Fitting a minibinder to the loops and helices of an Alistipes helicase domain

A binder has to meet two chemical demands at this site on the helicase ATP-binding domain-containing protein from Alistipes. It must cover exposed aromatic and aliphatic side chains, and it must find partners for the charges, amides and backbone groups scattered among them. Burying the first kind can be rewarding, while burying the second without a hydrogen bond is usually costly.

Target sequence: MTEIPVNCLFNKKKTGCGATELAIRNSIPTLIAMPYVALVKNKTVCRTDDIEVLGVYEDITEGDITQFARTHSPLKIATTYDSLPRVVSALQSIGIDPYKELFLLVDEWHVLFNSYSFRHNAIKNLLAEAAKFDKATYMTATPIEREYMLEELRHLPTCEID

Starting binder: SELAELFIEFLRLHEQRSKKKKKGSDEKEIVRVGFELFRAYDRIKKLAAEQGANDVFRRFERLEERHAAKPGDFLDGDPEFTAEVLRLAEEV

Predicted starting complex, target first:
């Protein structure tokens, strides 16, 4: 597999299968939305290779984002769910339309539904933001039956790794 | 009333998720209840709008948001949230 399937519910059969790393390492401009700052840091600050991925969470400014976007190609940004709108706004301010130009990967999306920290409106806001992207994929190792699936996601095909 | 029944169901789902977490239930089971909670919220919103009870829904929305801002298990076994939602159920 050289690319993540687009516009689907992507079921990774096991954690650590490298799907998130594939999205980082490929040549496709990519935003990765994640539920925890620790996950964002693990994929950005803690890297031991030469690949530069900007991590965005509460302390990262729009100026930090625009500086990074001006100096890196292909653009790779990992952000917390709550910071995704700020990333989009920052990129738009310098003439990048992330909804058309970047692939969005919503990683670990099951966490929205088992976490005490996420509320109905926060879930709605993330899904509404993600829906604006031409290409977005929702990835988890903990898929649920389609009968439980939210209306916002029910139309998406399911893709799996063997 | 039908709206009151939806408030009671919402509280039941929160209790169900709390119990599953305390028992160490499989993550899929917890996530399933999370989806049911999300849909139960939407059902309350829709029915309140249909019945001209948007003020009641706005109070419910503010209650949920206020309690969600608490650290930790914001709705699991929270007697204040439960009591406040039950008061809403009594009004309708």

All structures and outcomes here were computed, so they are predictions of binding and not measurements. The binder was 92 residues long, and every residue named with a number above 100 belongs to the target. The binder's second helix supplied most of the starting interface, supported by the first and third helices and a loop. Each step mutated the running best and was compared with it, and mutations were carried forward only where stated.

1. A68->F, in the third helix, was predicted to be harmless. Alanine had rested against target R119, and phenylalanine did the same. The larger ring found no additional partner, which may explain why it added nothing.

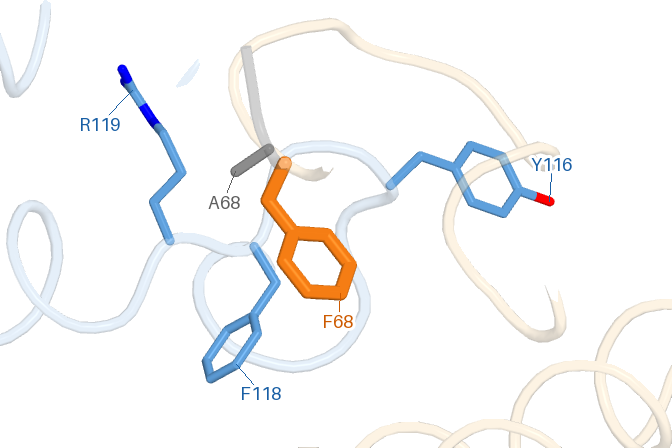
A68->F beside target Y116, F118 and R119, with the old side chain in gray, the new one in orange and target residues in blue. The close-ups each come from a single predicted structure, whose polar contacts are dashed; the text goes by what most predictions agree on, which may be fewer bonds.

2. R39->F in the second helix, together with A68->E, left predicted affinity about the same. R39 had touched target Y148 and hydrogen-bonded to its backbone, whereas phenylalanine made only nonpolar contact with Y148 and L150. E68 let go of R119 despite their opposite charges, and binder V31 and D76 lost interactions too. The added hydrophobic contact may have offset these losses.

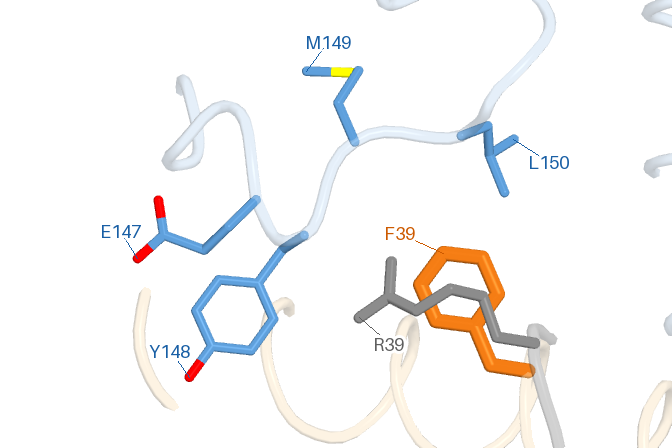
R39->F near target Y148, M149 and L150.

3. E36->N in the second helix and E61->H in the third were predicted to be harmful. E36 had lain against target Y148, and E61 had hydrogen-bonded to N121. The mutant could not be placed reliably on the target, so its contacts offered no explanation and neither mutation could be singled out.

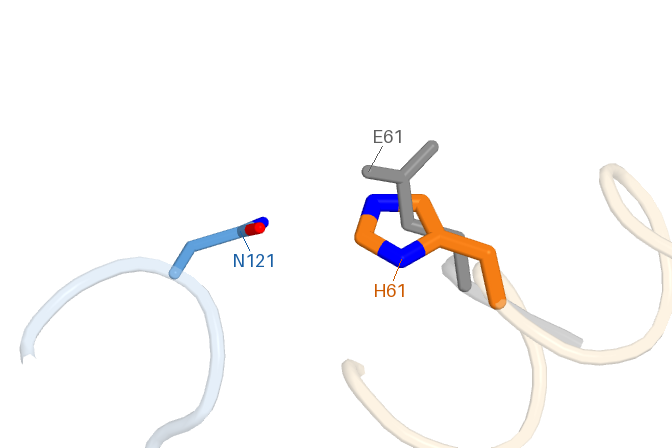
E61->H beside target N121.

4. Predicted affinity hardly moved with K28->R and E36->L, both in the second helix. Arginine, like lysine, only grazed target T142, P143 and I144, while leucine took over the contact with Y148. Binder F35 and R39 both lost their hold on Y148, suggesting some slack along this edge of the site.

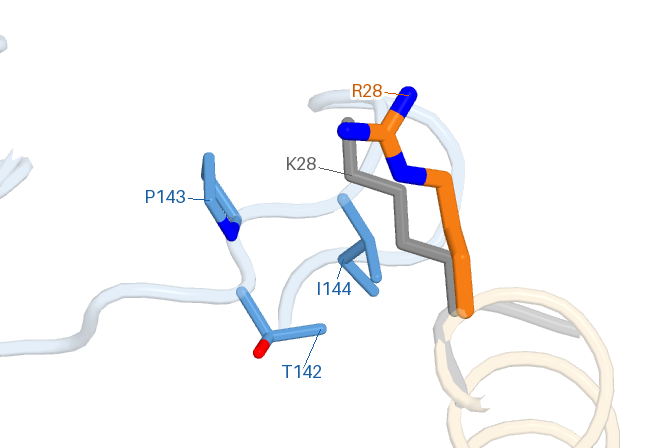
K28->R near target T142, P143 and I144.

5. The second-helix pair V31->L and Y41->H was predicted to be harmless. Leucine kept valine's contacts with target H110, N114 and I144 and also reached F113. Histidine stayed against H120, as tyrosine had, and added a hydrogen bond to it. Meanwhile binder D76 parted from Y116, so gains and losses may have balanced.

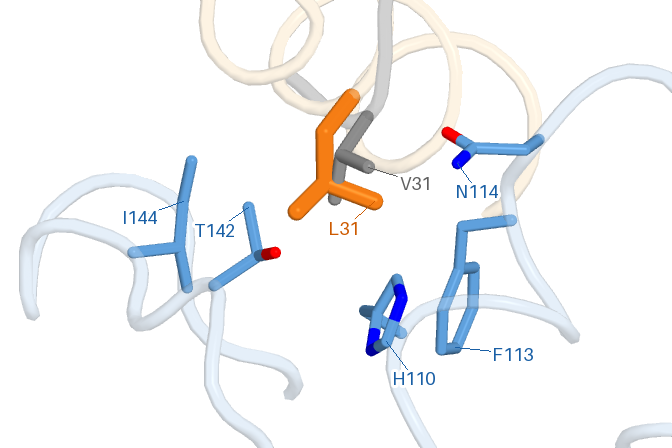
V31->L among target H110, F113, N114 and I144.

6. R39->K made no real difference to predicted affinity. Lysine preserved the positive charge and the hydrogen bond to the target Y148 backbone, and its chain leaned on L150 instead of Y148. Binder D76 again left Y116, which suggested that this loop contact was dispensable.

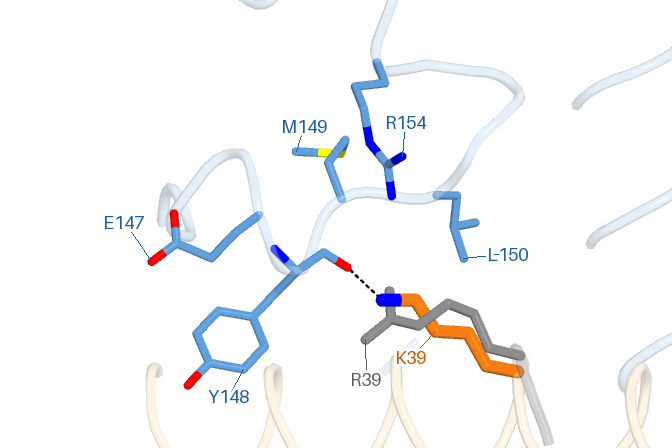
R39->K near target Y148, L150 and R154.

7. With Y41->L and the third-helix mutation E64->D, predicted affinity was lower. Y41 had set its ring against target H120, while E64 had only brushed R119 and H120. No dependable binding geometry emerged for the mutant. Losing the ring seemed the likelier cause, though the pair could not establish that.

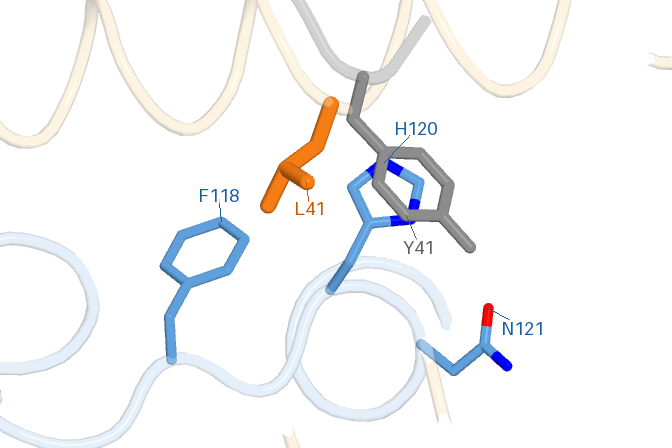
Y41->L beside target F118, H120 and N121.

8. E27->D, early in the second helix, was predicted to be harmless. Glutamate had hydrogen-bonded to target H110, N114 and T142, whereas aspartate, a methylene shorter, scarcely reached T142. An impressive-looking polar network thus seemed to contribute little overall, perhaps because water can satisfy the same groups.

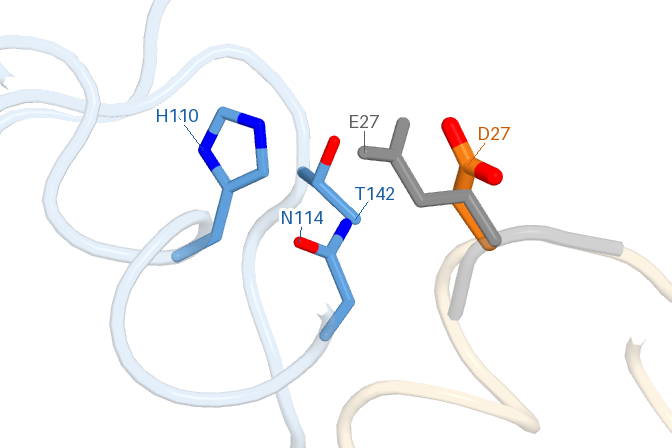
E27->D facing target H110, N114 and T142.

9. G34->Y, in the middle of the second helix, was predicted to be helpful. Glycine had hardly met target F113. Tyrosine nestled against F113, F118 and I123 and hydrogen-bonded to the backbone of S117 and R119, plausibly filling a hydrophobic gap while satisfying its polar rim. Binder F10 also reached F118, and R17 moved its backbone hydrogen bonding from F113 to S115 and Y116. This design became the running best.

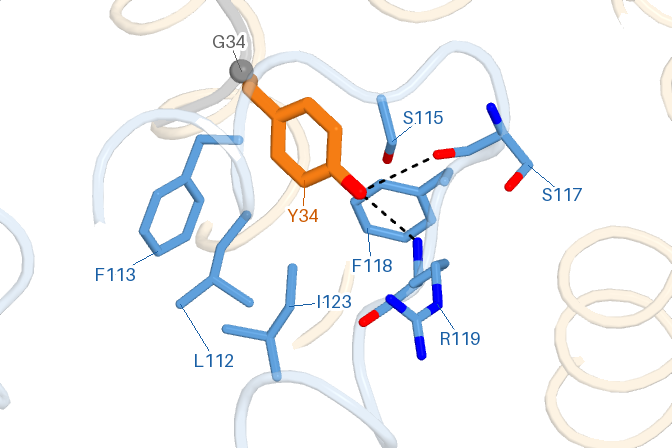
G34->Y among target F113, S117, F118, R119 and I123.

10. Predicted affinity was far lower with L37->V and Y41->H in the second helix. Both original side chains now lay against target F118, with Y41 also touching H120, and the mutant had no trustworthy placement. Histidine had been tolerated in step 5, which cast suspicion on the shorter, beta-branched valine. That step preceded Y34, however, so either mutation could have been responsible.

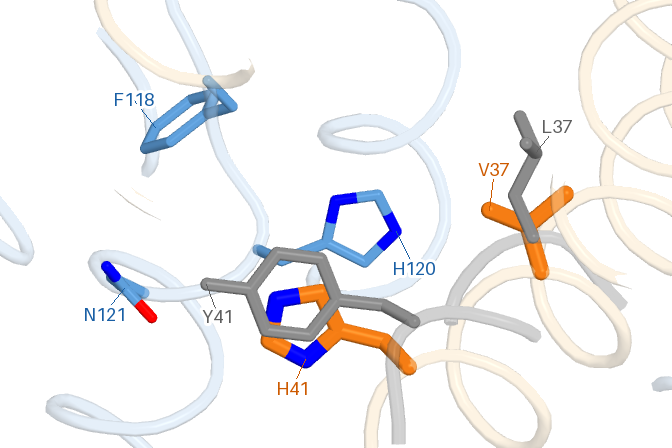
L37->V and Y41->H near target F118 and H120.

11. F38->Y with R39->K, neighbors in the second helix, left predicted affinity essentially unchanged. Like phenylalanine, tyrosine touched target H120, I123, K124 and L150. It gave up F113, but its hydroxyl allowed hydrogen bonds to K124 and E152. Lysine kept the backbone bond to Y148, lost the one to M149, and traded an uncomfortable closeness to positive R154 for contact with L150. Binder E64 and H67 lost contacts as well.

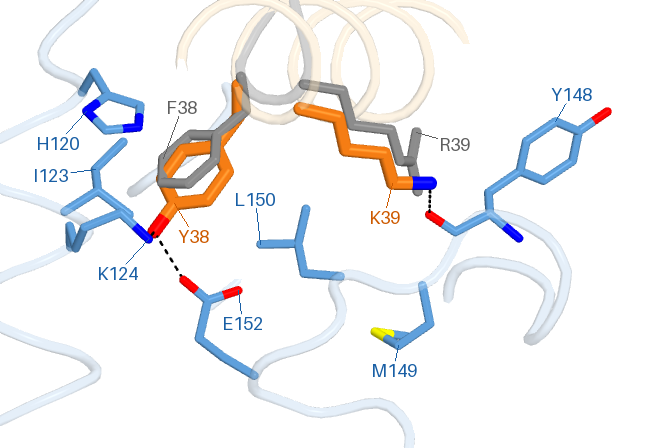
F38->Y and R39->K near target K124, Y148, L150 and E152.

12. F38->Y with the loop mutation G72->S raised predicted affinity. Y38 again bonded to target K124 and E152, and serine settled against Y116, where glycine had made no lasting contact. Binder D42 also moved up against H120. Since Y38 behaved as in step 11, the difference probably lay in adding S72, keeping R39, or both. The pair was carried forward in the new running best.

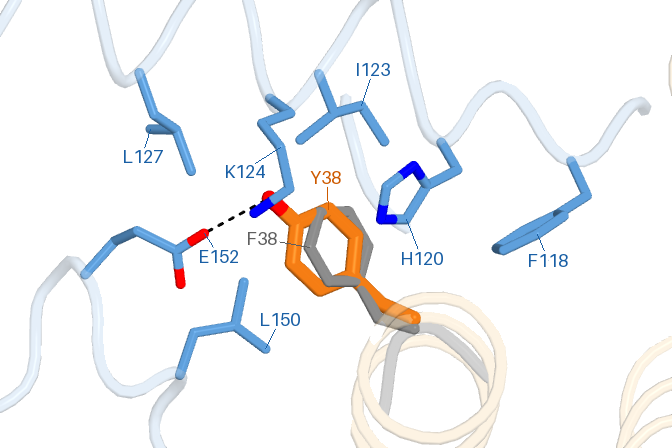
F38->Y among target H120, I123, K124, L150 and E152.

13. V31->M was predicted to be harmful. Methionine kept valine's contacts with target F113 and I144 and extended to H110, but its neighbors suffered: binder K21 lost its hydrogen bond to N114, E27 lost its bond to H110, and K28 left I144. Leucine had been tolerated earlier, so the trouble may have been methionine's longer reach in this altered interface.

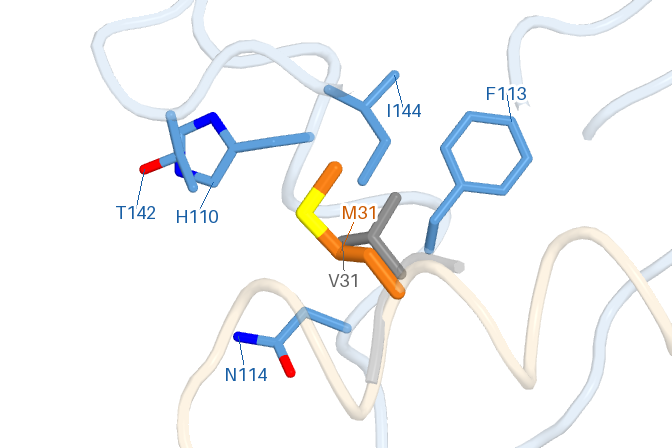
V31->M beside target H110, F113 and I144.

14. D42->N in the second helix and E61->N sent predicted affinity sharply lower. D42 had hydrogen-bonded to target H120 and formed a salt bridge with K124, although it sat near negative E152. E61 had bonded to N121. Amides can hydrogen-bond but cannot form salt bridges, so the lost charge was a plausible cause, though the mutant's placement was too uncertain to confirm it.

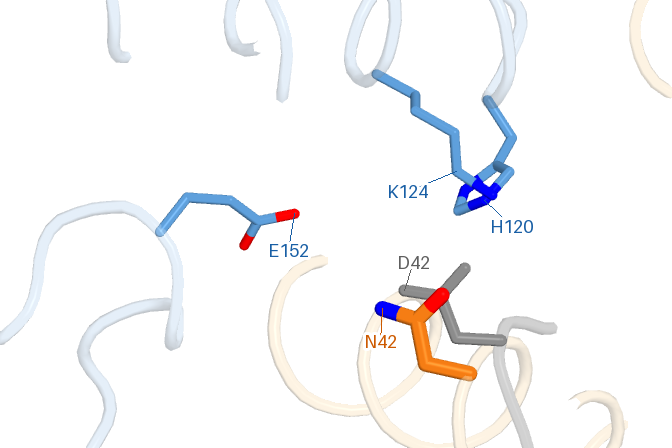
D42->N near target H120, K124 and E152.

15. R17->Q in the first helix, combined with E27->N, was predicted to be very harmful. Arginine had bonded to the backbone of target S115 and Y116, while the shorter glutamine merely skimmed F113. N27 kept a hydrogen bond to N114 but lost those to H110 and T142, and binder K21 shifted from N114 to S115. Because step 8 had shed the E27 bonds harmlessly, R17 was the stronger suspect, though it was never changed alone.

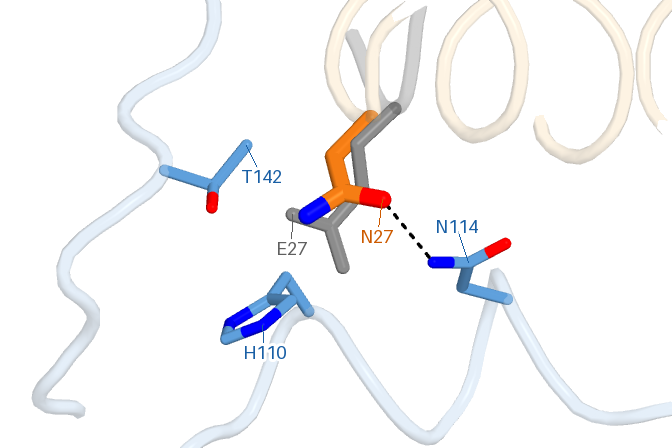
E27->N facing target H110, N114 and T142.

16. On its own, Y41->L gave far lower predicted affinity. Tyrosine had spanned target F118 and H120, and with leucine the complex could no longer be modelled with confidence. As in step 7, a branched aliphatic group seemed a poor substitute for a flat ring here. A ring was no guarantee, however, given the mixed results with histidine.

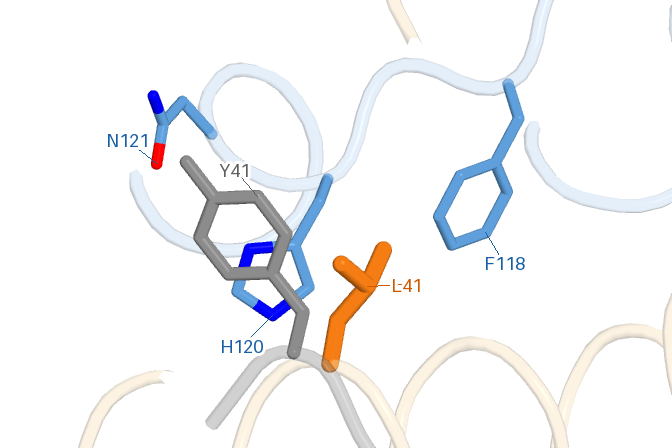
Y41->L next to target F118 and H120.

17. Y34->G together with F35->I, both in the second helix, was predicted to be helpful. Glycine surrendered tyrosine's backbone hydrogen bonds and only skirted target F113 and F118. Isoleucine kept F113, I144 and L150 but dropped phenylalanine's contacts with W109, Y148 and M149. Binder R17 regained the F113 backbone and lay against F118, and V31 returned to N114. The contacts did not readily explain the gain; perhaps the slimmer helix face seated better. Neither mutation could be credited alone, and both entered the running best.

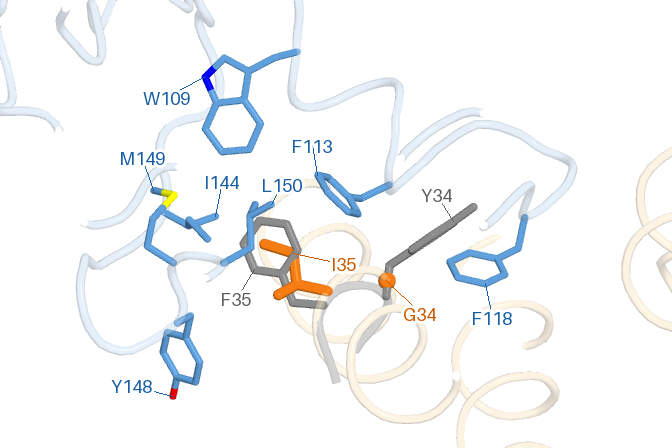
Y34->G and F35->I near target F113, F118, I144 and L150.

18. Predicted affinity was lower with E61->N alone. Asparagine still hydrogen-bonded to target N121 and binder V31 gained H110, but S72 and L75 in the binder's loop lost Y116 and S117. The shorter, neutral side chain may have kept its bond only by shifting the binder. This milder decline hinted that D42->N had also contributed in step 14.

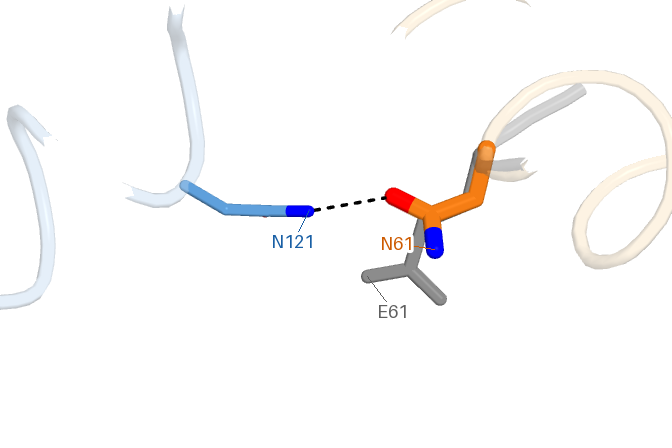
E61->N beside target N121.

The design from step 17 was the best overall, with a confidently modelled interface and far higher predicted affinity than the start. It differed from the start by F35->I, F38->Y and G72->S, with position 34 back at glycine.

Final binder: SELAELFIEFLRLHEQRSKKKKKGSDEKEIVRVGIELYRAYDRIKKLAAEQGANDVFRRFERLEERHAAKPSDFLDGDPEFTAEVLRLAEEV

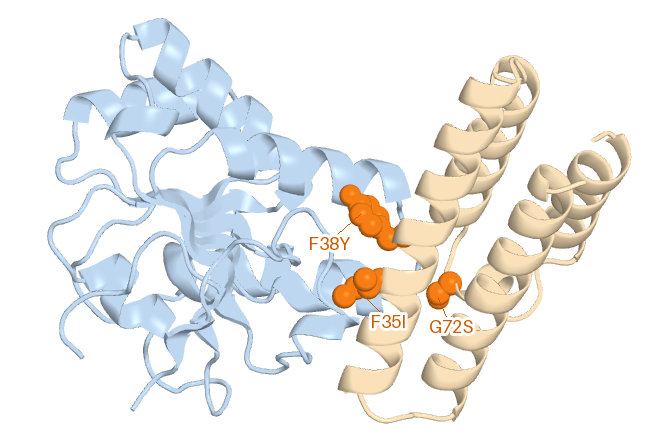
The final complex, with the target in pale blue, the binder in pale orange and the side chains that differ from the start as orange spheres.

The predictions favor a second helix that covers the target's hydrophobic patch without excess bulk. That means a compact V31 against I144, I35 against F113, I144 and L150, L37 against F118, and the Y41 ring against H120. Y38 suits the boundary, with its ring on the patch and its hydroxyl toward K124 and E152. Tyrosine at 34 helped alongside F35, but glycine at 34 with I35 did better.

Around this core, the predictions favor a long hydrogen-bond donor at R17 for the target's loop backbone, a carboxylate at D42 for H120 and K124, a full-length glutamate at E61 for N121, and a small S72 beside Y116. The evidence for R17, L37, Y38, D42, S72 and I35 came from paired mutations and is less certain. Positions 27, 28, 39 and 68 accepted some substitutions without predicted benefit. The changes to avoid are leucine at 41, methionine at 31 and asparagine at 61, and, more tentatively, shortening L37 or replacing R17 or D42 with neutral amides.